Fitting a helical minibinder to the phosphatase NudJ

A protein surface that mixes nonpolar side chains with charged groups and exposed loop backbone poses a chemical problem: a binder must cover the greasy parts without stripping water from polar groups that it cannot pair. The site considered here, on the phosphatase NudJ from Pseudomonadota, was such a surface. All structures and effects on binding described below were computed, and are presumably sensible estimates rather than measurements.

The target sequence was: MRTRPASRLIVLSPENHVLLFSFCHKDDALSGNAYWATPGGGLEHNESYEQAALRELFEETGLTRTTAGPQIASRNFKMMLPSGETVLAEERFFIINADKSDIDRSRWTSNEKKVIRDHHWWTIEELKYTNEIIFPLDLIIEIIERKLIGTPASNLFK

The starting minibinder, 69 residues long, was: MDEHYERLISRNDLIQEIMYLAAAYRDHPGVQAFLAEEYARTLAVPNGDFREPLAELGAAVRARRDRVQ

Predicted complex (target, then binder):
């Protein structure tokens, strides 16, 4: 099973709201159902995780940064690509602080417009009590809670 | 490493596996019908420990995959 490295971005407002994008499943029995996920995507040829994080951040939000900061978490899971290939997704997470007014969606590619349905800035209370599917849910809640009590995020997953 | 950590399997973990299986078995009408029902059922319950439901999902999919159609 091939590994597919990807970078994900926990984009936080000054009020600690997190930016998530809504996606719609299609082409199987789950068609029409939605889930929410962090901005991000797979590494391109010869990219580091940080380079991919900064590229995806710009492509999906219009934000430009010179560094993504430290990787604060990772996760691995099986997924099937649209091609029908099963891969081991290897995701690494970075925190980006940003004002909501700085986000520009006009740069979404035509492909992003086809798969991304919407965006929303989620509060910690929304995250804790929603029945909607969010990836990653527990990581995001833990990051926000640690920030509220003044403990900086570190590697939150082993 | 002798850690006996057993990470709780959340509702989202179960949903992620259902999503994977739906893609993997898209040409299996019986598996597709089962997974659509399981997805809806899973969304209707609050978060909690989904270790048993995850194990049951695997067995149920294998049973339906192995039926002669």
């Amino acid at each position: 099973m091939r590994t597919r490295p990807a970078s994900r971005l926990i984009v936080l407002s000054p009020e600690n709201h997190v930016l998530l994008f809504s996606f719609c499943h299609k082409d199987d029995a789950l068609s029409g159902n939605a889930y929410w996920a962090t901005p991000g995507g797979g590494l391109e040829h010869n990219e580091s995780y940080e380079q991919a994080a900064l590229r995806e951040l710009f492509e999906e939000t219009g934000l430009t940064r010179t560094t993504a900061g430290p990787q604060i978490a990772s996760r691995n899971f099986k997924m099937m690509l649209p091609s029908g290939e099963t891969v081991l997704a290897e995701e690494r997470f970075f925190i980006i602080n940003a004002d909501k007014s700085d986000i520009d969606r006009s740069r979404w590619t035509s492909n992003e417009k086809k798969v991304i349905r919407d965006h929303h800035w989620w509060t910690i209370e929304e995250l804790k009590y929603t029945n909607e599917i969010i990836f990653p849910l527990d990581l995001i809640i833990e990051i926000i809670e640690r920030k509220l009590i003044g403990t900086p995020a570190s590697n939150l997953f082993k | 490493m002798d850690e006996h950590y057993e990470r709780l399997i959340s509702r989202n973990d179960l949903i992620q596996e259902i999503m994977y299986l739906a893609a993997a078995y898209r040409d299996h009408p019986g598996v597709q019908a089962f997974l659509a029902e399981e997805y809806a059922r899973t969304l209707a319950v609050p978060n909690g420990d989904f270790r048993e439901p995850l194990a049951e999902l695997g067995a149920a999919v294998r049973a339906r995959r192995d039926r002669v159609q």

The binder's first helix supplied most of the modelled interface, running from N12, beside target residues I133 to F135, to Y20 and A23, beside target M80. Its second helix added Q32, Y39 and L43. Each variant was made from the best design so far, called the incumbent, and compared with it.

The variant Q16->E/I18->M, in the first helix, was predicted to be harmful. Binder Q16 had hydrogen-bonded to target R75 and rested against target F77 and F135, while binder I18 had touched target L30. The variant could not be placed reliably on the target. Glutamate might have paired with the arginine, but burying a charge beside aromatic rings is costly, and either mutation could have been responsible.

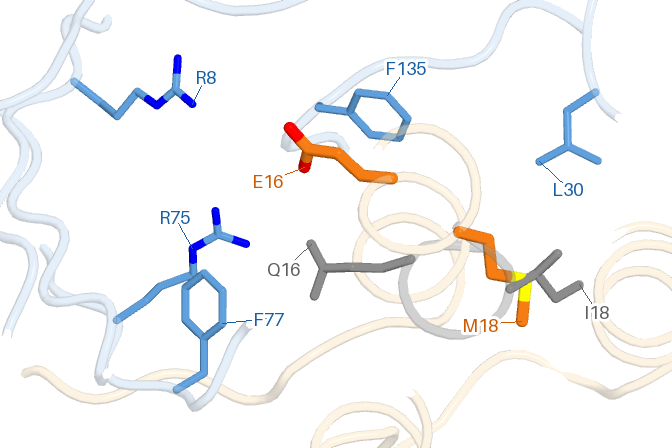
Q16->E/I18->M is shown near target L30, R75, F77 and F135, with old side chains in gray, new ones in orange and target residues in blue. The close-ups each come from a single predicted structure, whose polar contacts are dashed; the description keeps to bonds found in a majority of the models.

R11->L/A24->Y was predicted to be harmless but no improvement, and was not kept. Binder R11 had only grazed the target loop from T130 to I133, and leucine found no lasting contact. Farther along the first helix, tyrosine at 24 turned a glancing contact with target M80 into proper packing. The early part of that helix also gained contacts with target D138 and E142, but binder N12 lost its hydrogen bond to the backbone of target I134, so gains and losses may have cancelled.

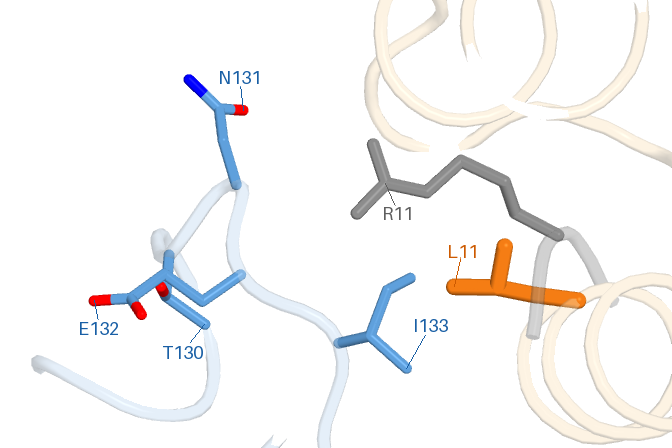
R11->L is shown beside target T130, N131, E132 and I133.

For I15->W/I18->Y, the predicted effect was very harmful. These first-helix isoleucines had lain against target I133 and L30, respectively, and no dependable binding arrangement emerged without them. Both replacements were largely hydrophobic, so the likelier difficulty was that at least one ring was too bulky for its space.

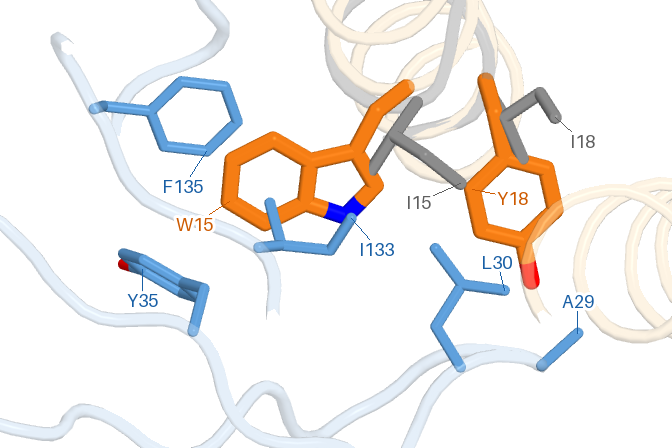
I15->W/I18->Y is laid onto the earlier design's pose, near target L30, Y35, I133 and F135.

In the second helix, Y39->R was predicted to be strongly harmful. The binder's tyrosine had packed against target L30 and N33, whereas the arginine variant had no well-defined position on the target. Because this mutation stood alone, the loss could be assigned to it. A flexible, charged chain was presumably a poor substitute for a flat ring against leucine.

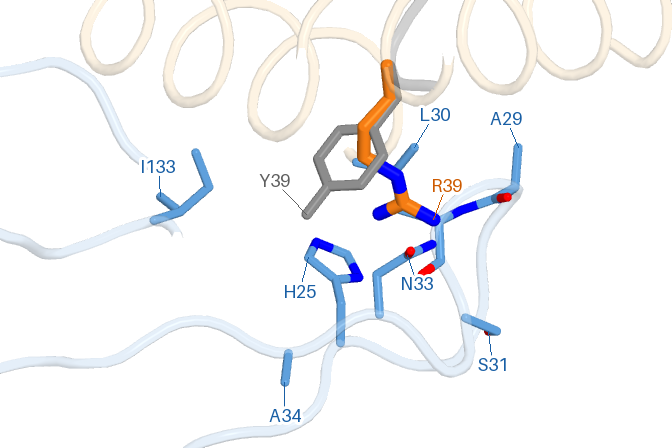
Y39->R is laid onto the earlier design's pose, near target H25, L30 and N33.

The prediction for Y5->Q/Q32->T was neutral, and the starting design remained the incumbent. Binder position 5, early in the first helix, made no persistent contact with either side chain. In the second helix, threonine preserved the packing of Q32 against target A29 but not its hydrogen bond to that residue's backbone. Binder Q16 also slipped off target F135. Neither interaction appeared essential here.

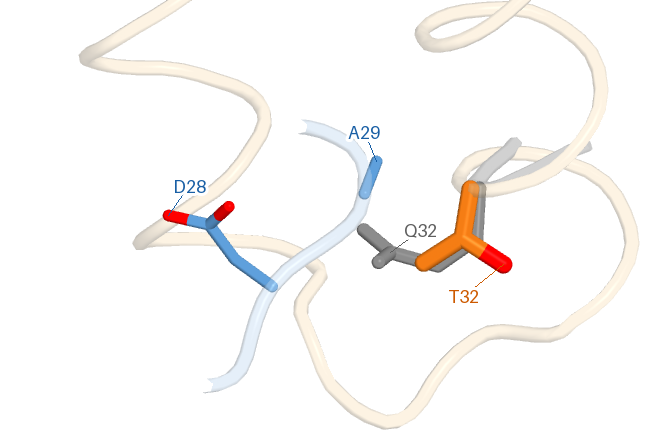
Q32->T is shown with target D28 and A29.

I18->M/A22->E came out as very harmful in the prediction. Both first-helix residues had touched target L30, and A22 had also sat against target D28. The variant had no trustworthy placement. Glutamate at 22 plausibly crowded this close approach and repelled the aspartate, although I18->M had now appeared in two unfavorable variants and could not be cleared.

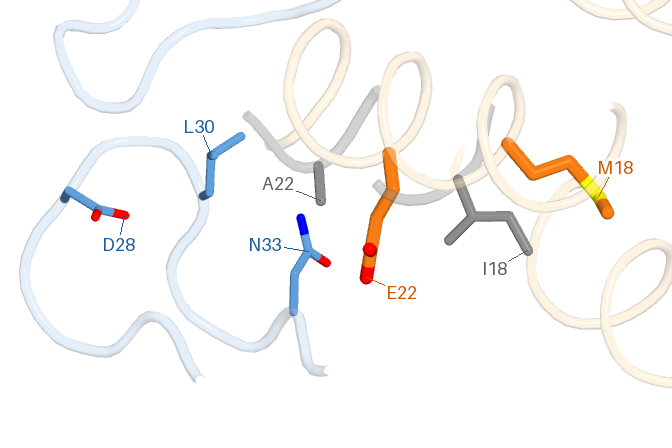
I18->M/A22->E is shown with target D28, L30 and N33.

The single mutation M19->A was predicted to be harmful. From the first helix, methionine had reached among target H25, L30, Y35 and F135, and alanine retained only H25. The binder shifted, gaining backbone hydrogen bonds to target S74 while losing packing against target F77, K78 and F135. The long, pliable side chain thus seemed both to fill a hydrophobic hollow and to hold the helix in register.

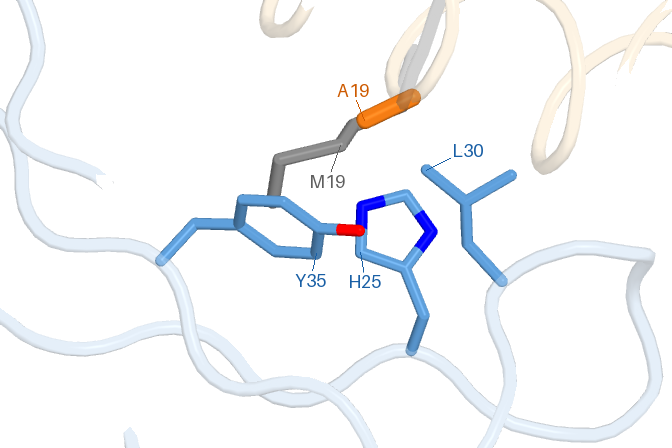
M19->A is shown with target H25, L30 and Y35, with the old binder laid onto the new pose.

L43->I, in the second helix, was computed to be harmless, with no gain to justify keeping it. Both isomers packed against target I133, which suggested that this nonpolar contact tolerated a change in branching.

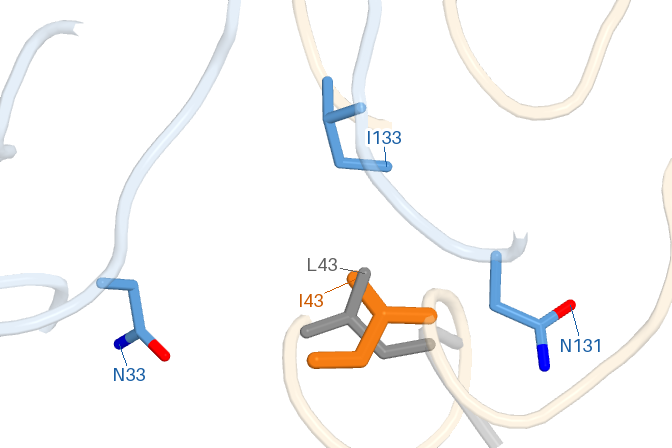
L43->I is shown near target N33, N131 and I133.

A harmful effect was predicted for E17->G/M19->R. Binder E17 had merely brushed target K78, whereas M19 had occupied the largely aromatic hollow, and the variant could not be positioned with any certainty. Arginine would have brought a charge into nonpolar surroundings, and glycine tends to destabilize a helix. The two effects could not be separated.

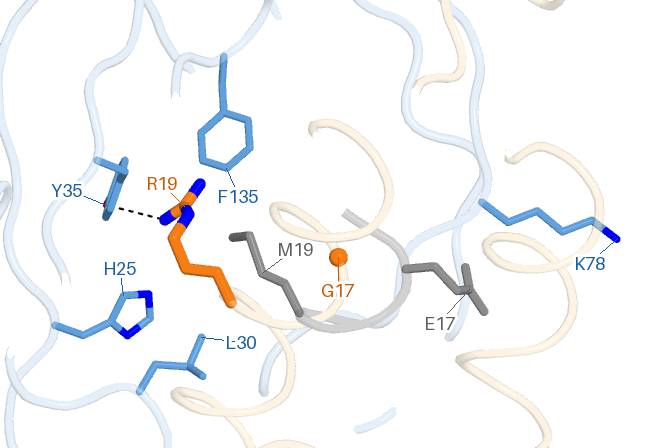
E17->G/M19->R is shown with target H25, L30, Y35, K78 and F135.

R11->Q/A23->L was also predicted to be harmful. Binder R11 had been marginal to the interface, but A23 had lain directly against target M80. No reliable complex resulted. Since position 11 had already tolerated leucine, crowding at 23 was the more plausible cause, though it was not isolated.

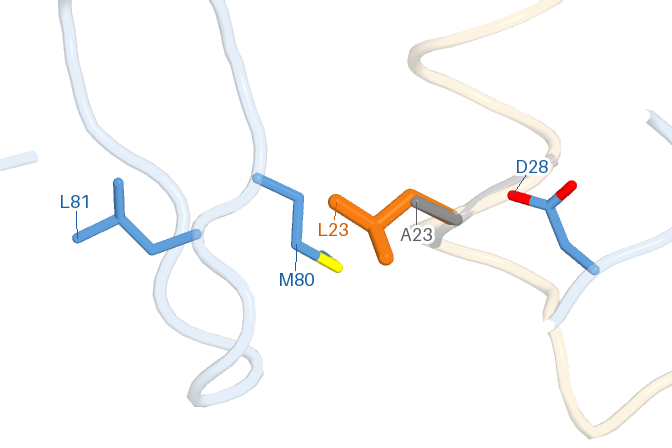
A23->L is laid onto the earlier design's pose, near target D28, M80 and L81.

N12->D made essentially no predicted difference and was set aside. The first-helix asparagine had bonded to the backbone of target I134 and touched target I133 and F135. Aspartate instead bonded to the target backbone from L137 to L139, close to the like charge of target D138. The binder moved, forming a salt bridge from its R11 to target D138 but giving up packing elsewhere, including that of its M19 on target H25. One set of interactions had apparently been traded for another of similar worth.

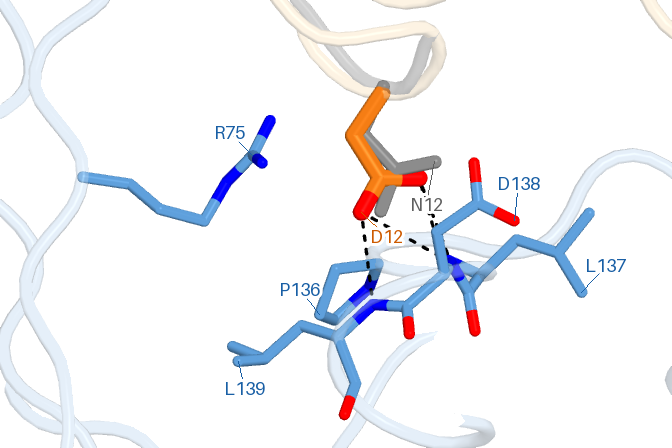
N12->D is shown with target R75 and P136 to L139, with the old binder laid onto the new pose.

Y5->D/P46->R was predicted to be helpful and became the incumbent. Neither binder position, 5 in the first helix or 46 in a loop, held a steady target contact before or after. Elsewhere, binder R11 and R26 gained hydrogen bonds to the backbones of target E132 and D27, respectively. Contacts at the mutated sites did not explain the improvement, which may have been indirect.

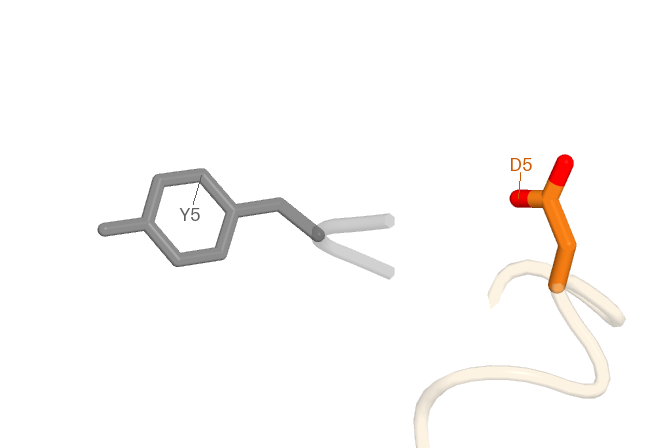
Y5->D is shown with the old binder laid onto the new pose and no target residue near enough to draw.

Against this new incumbent, Y20->Q/A22->R was predicted to be severely harmful. Binder Y20 had spread over the target strand from K78 to M80 and hydrogen-bonded to target T86, and A22 had fitted against target D28 and L30. The variant found no convincing placement. Glutamine lacked the ring's broad surface, and arginine may have been too large for position 22 despite the nearby aspartate.

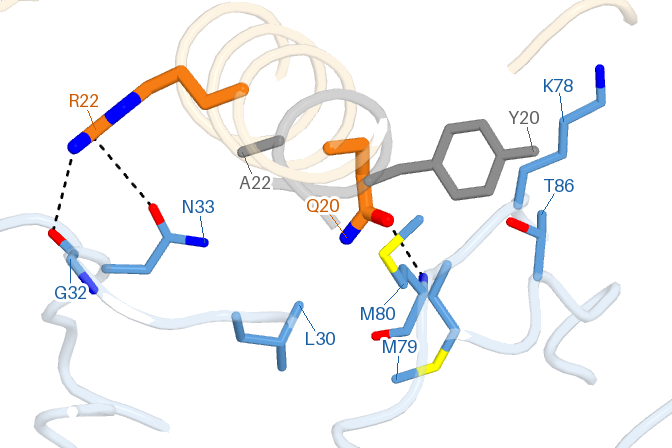
Y20->Q/A22->R is shown with target L30, K78, M79, M80 and T86.

With N12->D/Q32->R, the predicted effect was harmless, and the incumbent stood. Binder D12 again exchanged the backbone of target I134 for that of L137 to L139, this time adding a salt bridge to target R75. Binder R32 lost glutamine's hydrogen bond to target A29 and only skimmed that loop. As the binder shifted, its R11 left target N131 and E132 for D138, in what again looked like an even exchange.

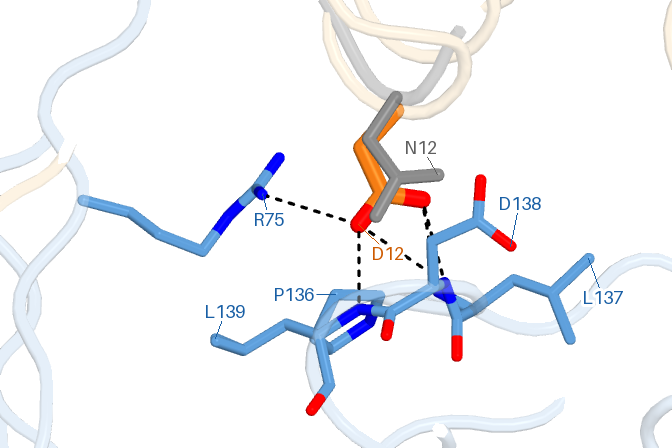
N12->D is shown near target R75, L137, D138 and L139, with the old binder laid onto the new pose.

Q16->H/A24->L, in the first helix, was predicted to be helpful, and both mutations were carried forward. Histidine gave up glutamine's hydrogen bond to target R75 but stayed against target F77 and F135, and leucine, like the incumbent's alanine, packed against target M80. A small ring may have suited the phenylalanines, and leucine may have covered the methionine more fully. Binder R46 also gained hydrogen bonds to the backbone of target L127 and K128, so no single change could take the credit.

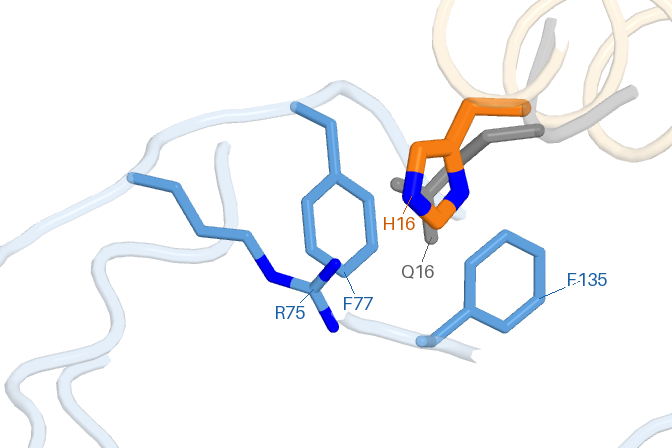
Q16->H is shown with target R75, F77 and F135.

H16->W/R46->D was computed to be very harmful. Tryptophan kept the contacts with target F77 and F135, reached target M79 and bonded to the backbone of target K78. Aspartate at 46, however, lost the arginine's hold on the backbone of target L127, K128 and T130, and binder R11 lost its bonds to target N131 and E132. Carbonyls at the end of a helix generally favor a positive side chain, so the charge reversal was a reasonable suspect, although tryptophan may have contributed despite its added contacts.

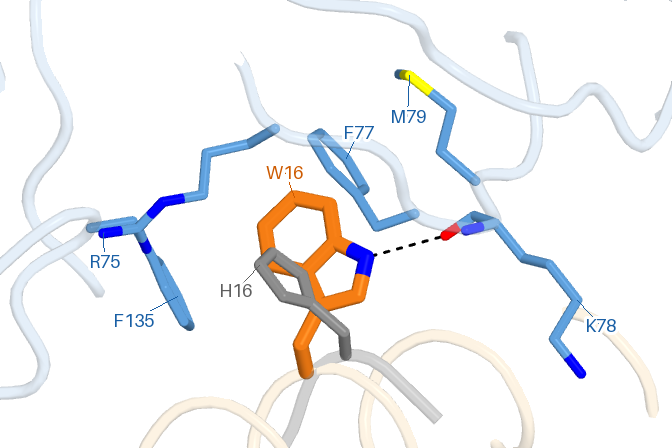
H16->W is shown with target R75, F77, K78, M79 and F135.

Y39->R, repeated on the current incumbent, was again predicted to be highly harmful. Here the binder's tyrosine had hydrogen-bonded to target H25 as well as touching target L30 and N33, and its replacement left the complex poorly defined. The gains made elsewhere evidently could not compensate.

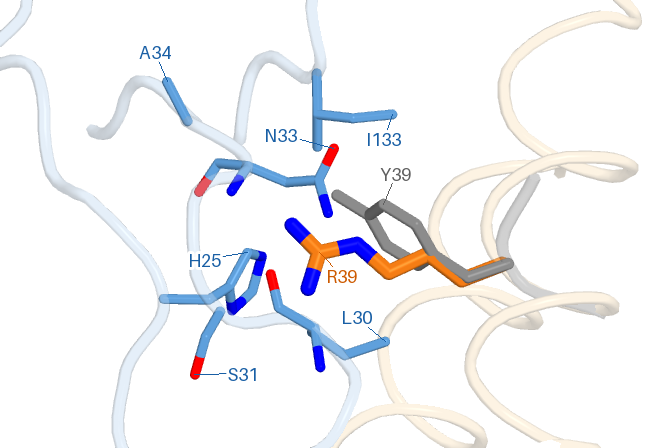
Y39->R is laid onto the earlier design's pose, beside target H25, L30, N33 and I133.

The predicted effect of Y20->P/A23->I was very harmful. Binder Y20 had engaged target K78, M79 and T86, and A23 had met target M80; the variant had no credible binding geometry. Proline removed the aromatic ring and probably distorted the first helix, while branched isoleucine may have crowded the methionine.

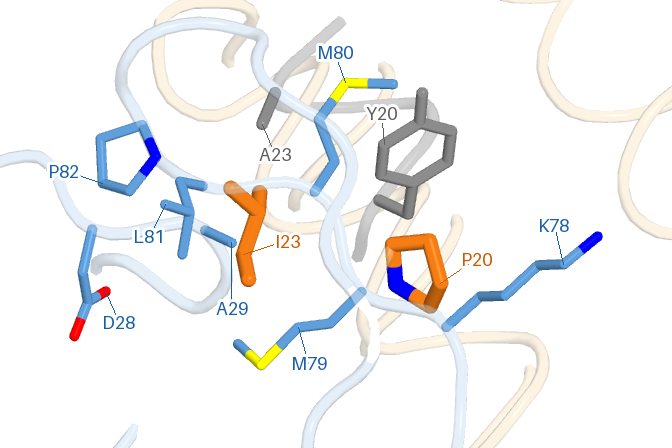
Y20->P/A23->I is laid onto the earlier design's pose, near target D28 and K78 to P82.

D13->R was predicted to be helpful and was retained. Neither side chain at this first-helix position kept a contact with the target, but new packing appeared between binder I9 and target D138, binder M19 and target Y35, and binder A36 and target A29. The charge reversal may have altered longer-range electrostatics or the seating of the helix; no direct contact accounted for it.

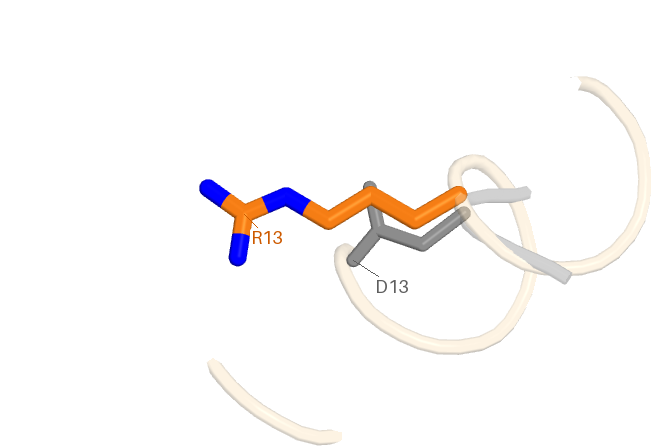
D13->R is shown with no target residue close enough to be drawn.

The best design overall carried Y5->D/D13->R/Q16->H/A24->L/P46->R. It was predicted to be far better than the starting design, and its interface was modelled with confidence.

Its sequence was: MDEHDERLISRNRLIHEIMYLAALYRDHPGVQAFLAEEYARTLAVRNGDFREPLAELGAAVRARRDRVQ

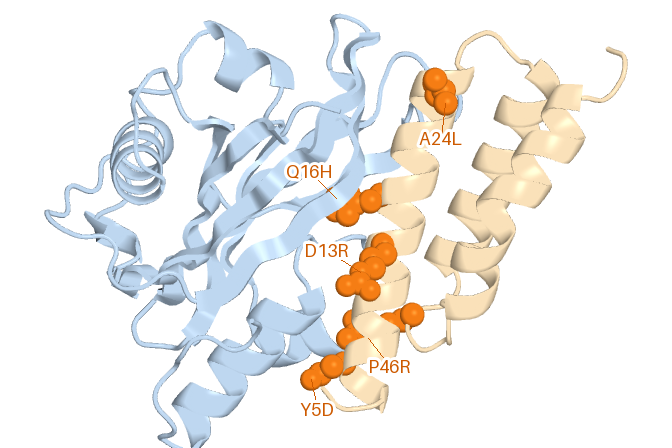
The whole final complex is shown with the target in pale blue, the binder in pale orange and the side chains that differ from the start as orange spheres.

Taken together, the predictions favored a nonpolar center bordered by hydrogen bonds to the target's backbone. Single mutations gave the clearest support to a long hydrophobic side chain at binder position 19, among target H25, L30, Y35 and F135, and to tyrosine at 39, against target H25, L30 and N33. Paired mutations pointed less directly to tyrosine at binder position 20, moderately sized aliphatic residues at 15 and 18, and alanines at 22 and 23. Histidine at 16 with leucine at 24 suited the surface formed by target F77, F135 and M80.

Around this center, the predictions favored arginine at binder position 13 and, with less certainty, at 46, where it could reach the backbone of target L127, K128 and T130. Binder positions 5, 12, 32 and 43 tolerated the replacements tried. The changes to avoid were shortening or charging the binder's M19, replacing its Y20 or Y39 with nonaromatic residues, and probably adding bulk at 15, 18, 22 or 23, placing an acid at 46, or putting glycine or proline within the first helix.